Editing a minibinder against a bacterial DUF4349 domain-containing protein

Target, the DUF4349 domain-containing protein: MRRSTFASLVLMTAIVVGGACSDTTMTGPTPSLNEASVDLVPAAGTAGTDRYVPLLERVLRRAVTVVRESRGDDAATRIVTEYRRLRREVAAARETEDQELIREKVSQLESFSGRVALRVFDTPVARRVLRYATAELESLGSRLRSASGAGQDVSRLADGARRASRYIRAAQTAAANERPLAVLLHAAHAADLLARLQAAL

Starting binder: KKEFLIKKFGFSEESLEKIFKELGLNDNEEDTEDLAYYLIFLISISKPFGRFLERLIKNGGEEGIKLLIKILKVFFQ

Predicted complex (target, then binder):
Amino acid sequence: MRRSTFASLVLMTAIVVGGACSDTTMTGPTPSLNEASVDLVPAAGTAGTDRYVPLLERVLRRAVTVVRESRGDDAATRIVTEYRRLRREVAAARETEDQELIREKVSQLESFSGRVALRVFDTPVARRVLRYATAELESLGSRLRSASGAGQDVSRLADGARRASRYIRAAQTAAANERPLAVLLHAAHAADLLARLQAAL
Amino acid sequence: KKEFLIKKFGFSEESLEKIFKELGLNDNEEDTEDLAYYLIFLISISKPFGRFLERLIKNGGEEGIKLLIKILKVFFQ
């Protein structure tokens, strides 16, 4: 257990830190919440921890199943070991009743769970996101042609559409290289940009 | 109960009813809070993915909501 815990911590830390390096818009393993969503985060207090930590556990159990099937028992055990360590730290923080410490430890558990959860988004889901982004680019292109025909200056929005097209091509390249996580993140970035461009038109 | 999700995330009533139906959720405090926490988690895991999900919720249309449901179902099994 303890030897396995040390080995799992070191290996999982190295794997997780390197897991996002293929995304040109995401450079690190530490995602952050949208400011509009912060007041929904249950980082403090017993009631928030009572609901959110079990949800993270469900996410992790799903992810562990996928990792065990694709990468074997040792990889899955390392994830479970690190999760259990982080969960114990949350429990210990709750015993102190220090709300800032509880928030910190829940955030660490959340960040770990998020990095692992990205591994369960498989090729079918990634391709669905890419198909969605591609359709949104086609839809935006049609709208820009119509607005230009009506005399509107669409040059800035057309520049944005070309940027979105580059993300879609990066996702297509990632799909050809069998990199479903990179497909997902590039396609999601394109789709977000396209939604903003659609709203601006 | 659903009103909280509409106000905080920007769902339409129609979209949220479809999500609840497809995920097997009831309009009660427990299921509504579970979905809210799950959405907060998914939005937080990476910045471009989180912004994409927020846009699917607010402006995704029928196809965007179908995609959101597929993403949510990854973990609602």

All structures and outcomes here come from computation, not from measurement.

Is the variant with binder serine 44 to leucine predicted to improve on the starting design?

Result: No, roughly equal, so the edit is dropped. Ser44 only grazes the target's Leu33 and Glu110, and leucine finds no lasting partner. The binder shifts, bringing its Leu42 against target Phe121 but breaking the salt bridge from its Lys8 to target Asp39.

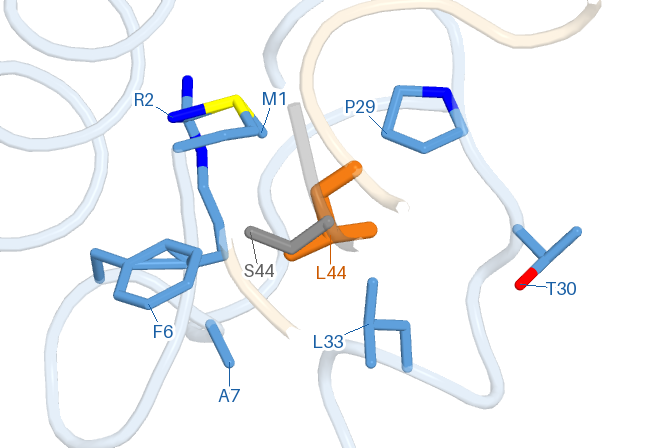
Serine 44 to leucine with target residues including Pro29, Thr30 and Leu33; the old side chain is gray, the new one orange and the target's residues blue. Each close-up shows one of several predicted models, with close polar atoms joined by dashes; a bond that most other predictions lack is treated as absent in the text.

Do isoleucine 45 to methionine and serine 46 to asparagine hurt or help predicted binding?

Result: They help, and both are carried forward. Met45, in the binder's third helix, keeps isoleucine's contacts with target Gly114 and Leu118 and also reaches Phe121, as a longer, flexible nonpolar chain can. Loop residue 46 touches the target only lightly in either form. The pose also moves, pairing binder Glu63 with target Arg128, so neither edit can take sole credit.

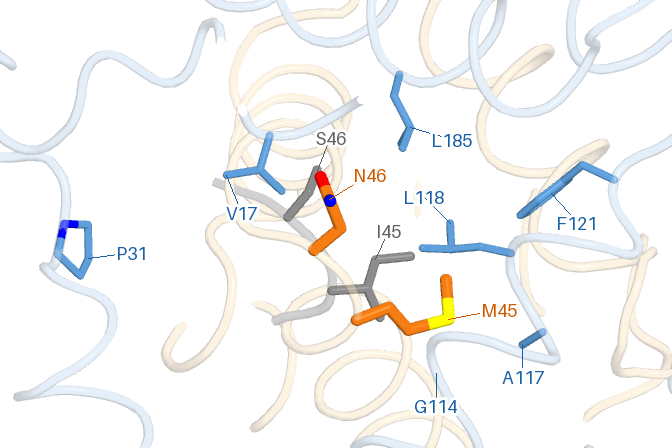
Isoleucine 45 to methionine and serine 46 to asparagine, with target Gly114, Leu118, Phe121 and Leu185.

How do phenylalanine 41 to glutamine and lysine 58 to serine change predicted affinity?

Result: They probably lower it greatly, and both are discarded. The binder's Phe41 covers a largely nonpolar target patch that includes Tyr52, Leu56, Val59 and Ala117. Polar glutamine holds none of it, and the pose shifts. Binder position 58 has no stable contact either way, making the lost ring the likelier cause.

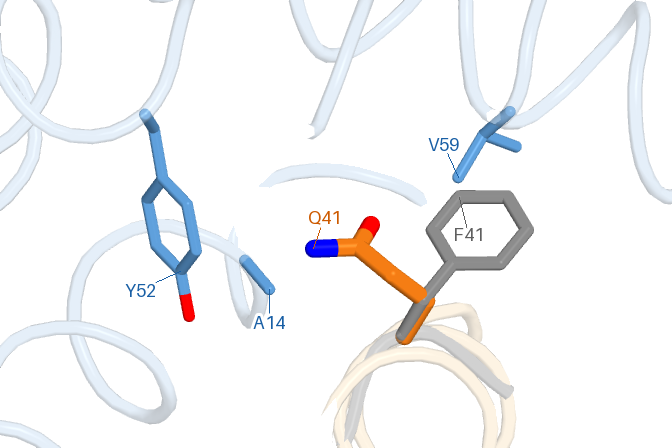
Phenylalanine 41 to glutamine with target Ala14, Tyr52 and Val59, the old binder laid onto the new pose.

Is the variant with tyrosine 38 to valine and valine 74 to tyrosine predicted to beat the best design so far?

Result: No, a large step backward, and neither edit stays. Binder Val38 loses tyrosine's light touch on target Leu55 and Val59. In the fifth helix, Tyr74 keeps target Phe121, adds Val120 and Val125 and hydrogen bonds to Asp122, but gives up valine's backbone hydrogen bond to Arg62. The binder moves, and its Glu63 parts from target Arg128. The bulky ring may be displacing it, though either edit could be responsible.

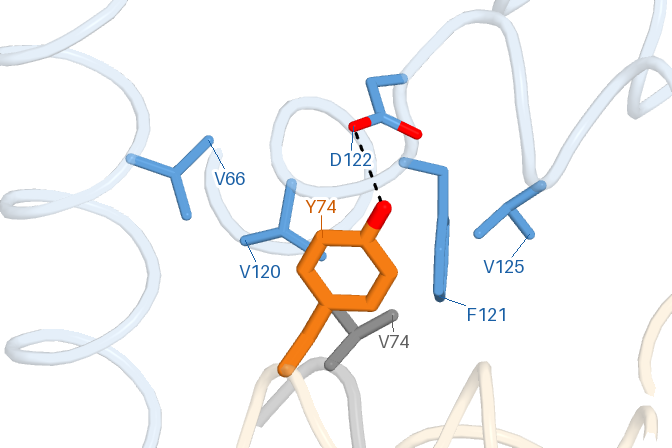
Valine 74 to tyrosine with target Val120, Phe121, Asp122 and Val125.

Does asparagine 59 to lysine hurt or help modelled binding?

Result: It hurts, so asparagine stays. Neither side chain, in the binder's fourth helix, holds on to the target, and the contacts do not explain the loss.

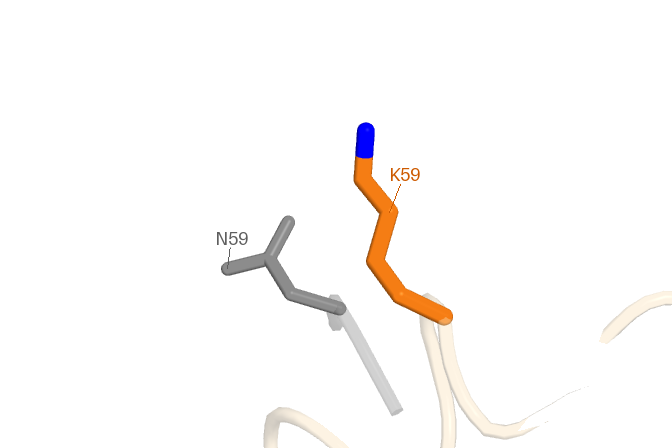
Asparagine 59 to lysine, with no target residue close enough to draw.

What do phenylalanine 49 to glutamate and glycine 60 to phenylalanine do to expected affinity?

Result: They probably lower it sharply, and both are rejected. Binder Phe49 rests on target Phe121 and Leu184, while Gly60 just brushes target Tyr132. The variant cannot be placed on the target with confidence, so its contacts are unknown. Burying a charge among nonpolar residues could be costly, as could forcing a ring into glycine's small space.

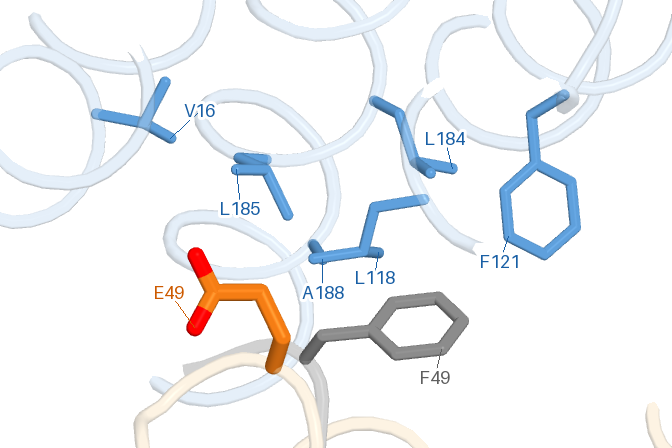
Phenylalanine 49 to glutamate with target Leu118, Phe121 and Leu184, the variant laid onto the earlier design's pose.

Is the isoleucine 40 to serine variant predicted to improve on the best design so far?

Result: No, roughly equal, and isoleucine is retained. Binder Ile40 leans on target Leu40, whereas serine only skims target Leu33 and Val41. That nonpolar contact apparently contributes little.

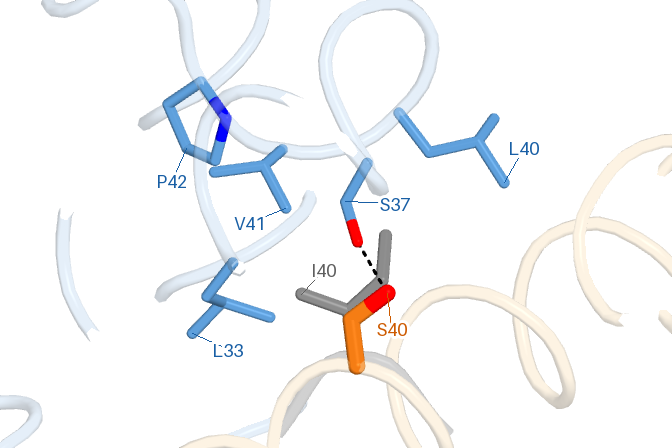
Isoleucine 40 to serine with target Leu33, Leu40 and Val41.

Does lysine 70 to threonine hurt or help computed binding?

Result: It helps, and the edit is kept. Lys70, in the binder's fifth helix, lies against target Val125 and Arg128. Threonine hydrogen bonds to Arg128 instead. A neutral polar group plausibly suits an arginine neighbour better than another positive charge does, even though binder Glu63 loses its salt bridge to that arginine.

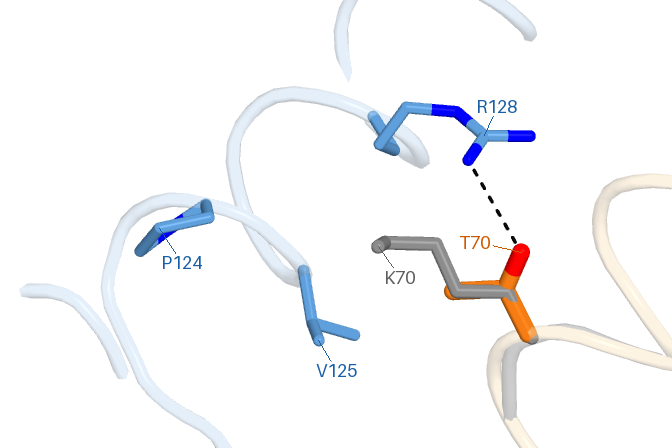
Lysine 70 to threonine with target Pro124, Val125 and Arg128.

How does phenylalanine 52 to tyrosine change predicted affinity?

Result: It probably lowers it greatly, so phenylalanine remains. From the binder's fourth helix, Phe52 nestles among target Val129, Tyr132, Ala188 and Ala191. Tyrosine loses Ala188 and gains no hydrogen bond to the target. Since the only addition is a hydroxyl, this pocket seems too tight or too nonpolar to accept it.

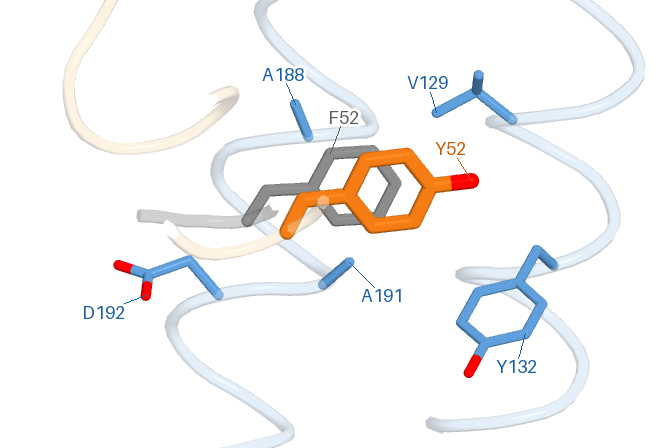
Phenylalanine 52 to tyrosine with target Val129, Tyr132, Ala188 and Ala191.

Is the variant with lysine 47 to tyrosine and arginine 51 to histidine predicted to surpass the best design so far?

Result: No, a large step backward, and both edits are dropped. Binder Tyr47 meets target His189, where lysine had no steady partner. Binder His51 stays against target Asp192, as arginine did, and adds a hydrogen bond to Arg196. These gains do not explain the decline, though removing positive charge near Asp192 may play a part.

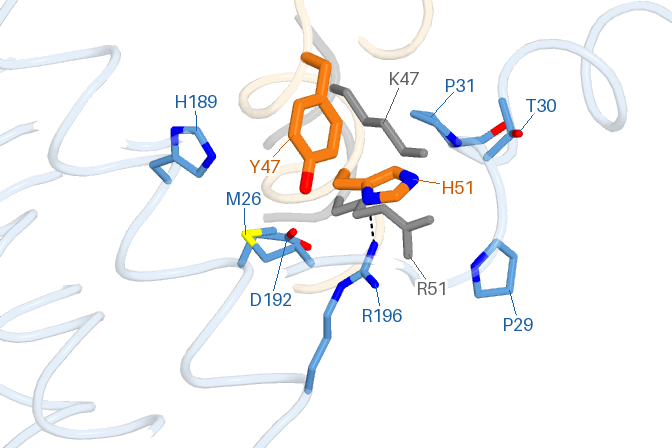
Lysine 47 to tyrosine and arginine 51 to histidine, with target His189, Asp192 and Arg196.

Does phenylalanine 75 to methionine hurt or help predicted binding?

Result: It helps, and the edit is carried forward. Near the binder's C-terminus, Met75 keeps the ring's contacts with target Val59, Ala117, Val120 and Phe121 and adds a backbone hydrogen bond to Arg62. Binder Val74 and Phe76 also reach target Val125 and Leu55, respectively. A flexible nonpolar chain may let this end of the helix settle more closely.

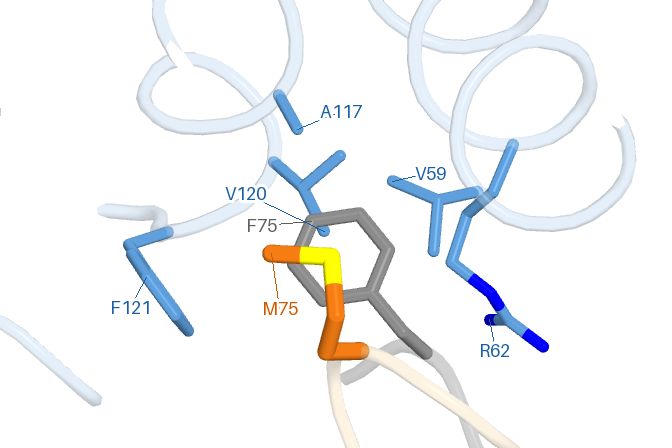
Phenylalanine 75 to methionine with target Val59, Arg62, Ala117, Val120 and Phe121.

How do phenylalanine 41 to isoleucine and leucine 67 to valine change expected affinity?

Result: They probably raise it, and both are kept. Binder Ile41 holds target Tyr52, Leu55 and Leu56 but no longer reaches Val59, Ser113, Gly114 or Ala117. Binder Val67 keeps target Arg128 and Tyr132 while leaving Val129, and Thr70 loses its hydrogen bond to that arginine. Meanwhile binder Asp34 and Tyr37 close onto target Leu55, and Tyr38 onto Val59. Smaller side chains may let the third helix seat better, although the edits' effects cannot be separated. Unlike the earlier glutamine, isoleucine keeps position 41 nonpolar.

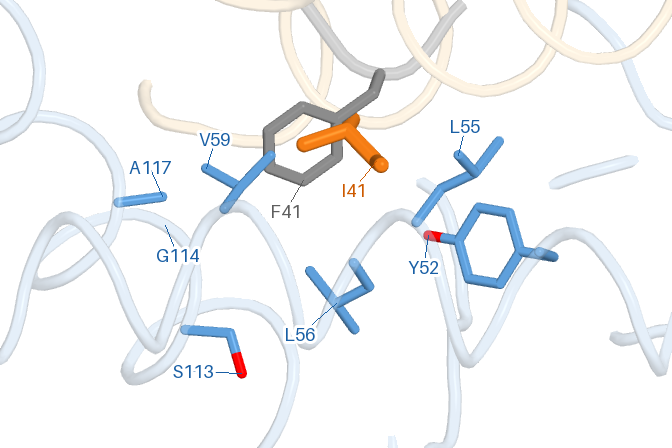
Phenylalanine 41 to isoleucine with target Tyr52, Leu55, Leu56 and Val59.

Is the variant with tyrosine 38 to tryptophan and proline 48 to alanine predicted to improve on the best design so far?

Result: No, roughly equal, so neither is adopted. Binder Trp38 covers target Leu55 and Val59 as tyrosine does, and Ala48 meets target His189 as proline does. Preserving these partners may be why little changes.

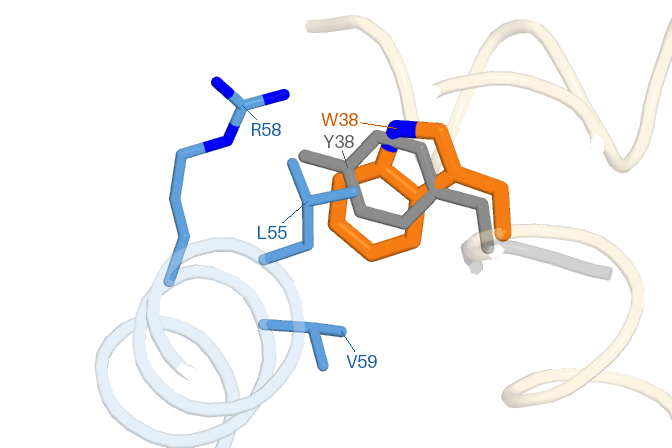
Tyrosine 38 to tryptophan with target Leu55, Arg58 and Val59.

Do tyrosine 38 to arginine and phenylalanine 49 to leucine hurt or help modelled binding?

Result: They hurt, and both are discarded. Binder Arg38 keeps target Leu55, loses Val59 and brings a positive charge close to target Arg58. Binder Leu49 only grazes the surface where phenylalanine presses on target Leu118, Phe121 and Leu184. The salt bridge from binder Asp34 to target Arg51 also breaks. Repulsion, looser packing or both could account for the loss.

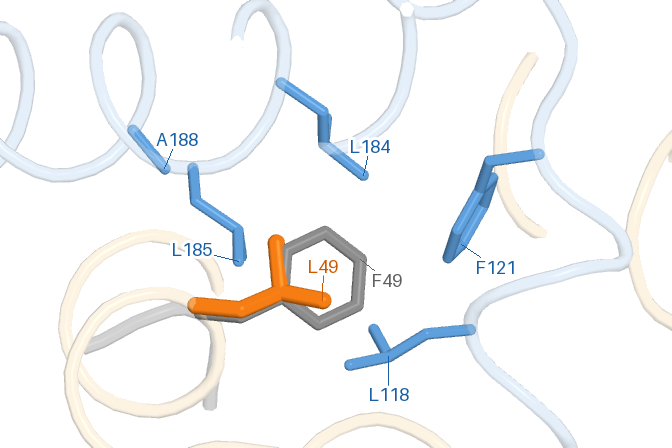
Phenylalanine 49 to leucine with target Leu118, Phe121, Leu184 and Leu185.

How does tyrosine 37 to arginine change predicted affinity?

Result: It probably lowers it, so tyrosine stays. Binder Tyr37 lies against target Gly48, Arg51, Tyr52 and Leu55 and hydrogen bonds to the Gly48 backbone. Arginine keeps that bond but stops packing against Gly48 and Arg51, and binder Met45 slips off target Phe121. The flat, neutral ring appears to matter beyond its hydrogen bond.

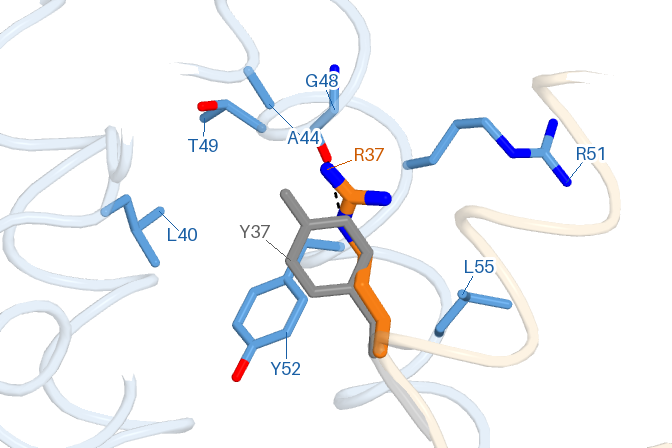
Tyrosine 37 to arginine with target Gly48, Arg51, Tyr52 and Leu55.

The best design overall carries Ile41, Met45, Asn46, Val67, Thr70 and Met75. It is predicted to bind far better than the start, with a confidently modelled interface.

Final binder: KKEFLIKKFGFSEESLEKIFKELGLNDNEEDTEDLAYYLIILISMNKPFGRFLERLIKNGGEEGIKVLITILKVMFQ

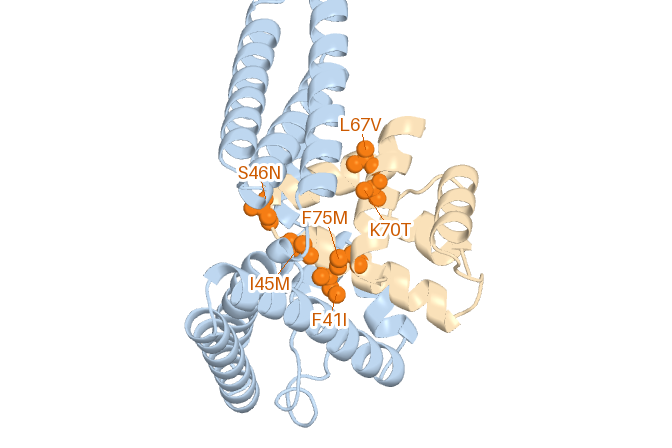
The final complex, with the target pale blue, the binder pale orange and the side chains that differ from the start as orange spheres.

What does this target want from a binder? The predictions favor nonpolar side chains of the right size across the centre of the interface. The clearest cases are binder Phe52 between target Val129 and Ala188, Tyr37 beside target Gly48 and Arg51, and flexible Met75 at target Val59. Paired edits suggest, less firmly, a nonpolar residue such as isoleucine at binder position 41, methionine at 45, phenylalanine at 49 and an aromatic ring at 38. Binder Leu42, Met45, Phe49, Ile71 and Val74 all converge on target Phe121.

Around this core, the final model pairs opposite charges: binder Lys8 with target Asp39, Asp34 with target Arg51, Arg51 and Arg55 with target Asp192, and Glu63 with target Arg128. Neutral threonine is favored over lysine at binder position 70, while positions 40 and 44 seem tolerant.

The predictions argue against a hydroxyl on the binder's ring at 52, arginine at 37 and lysine at 59. With less certainty, they also disfavor polar or charged residues at 41 and 49, positive charge at 38 and a bulky ring at 74. Fit appears to count for more than added contacts.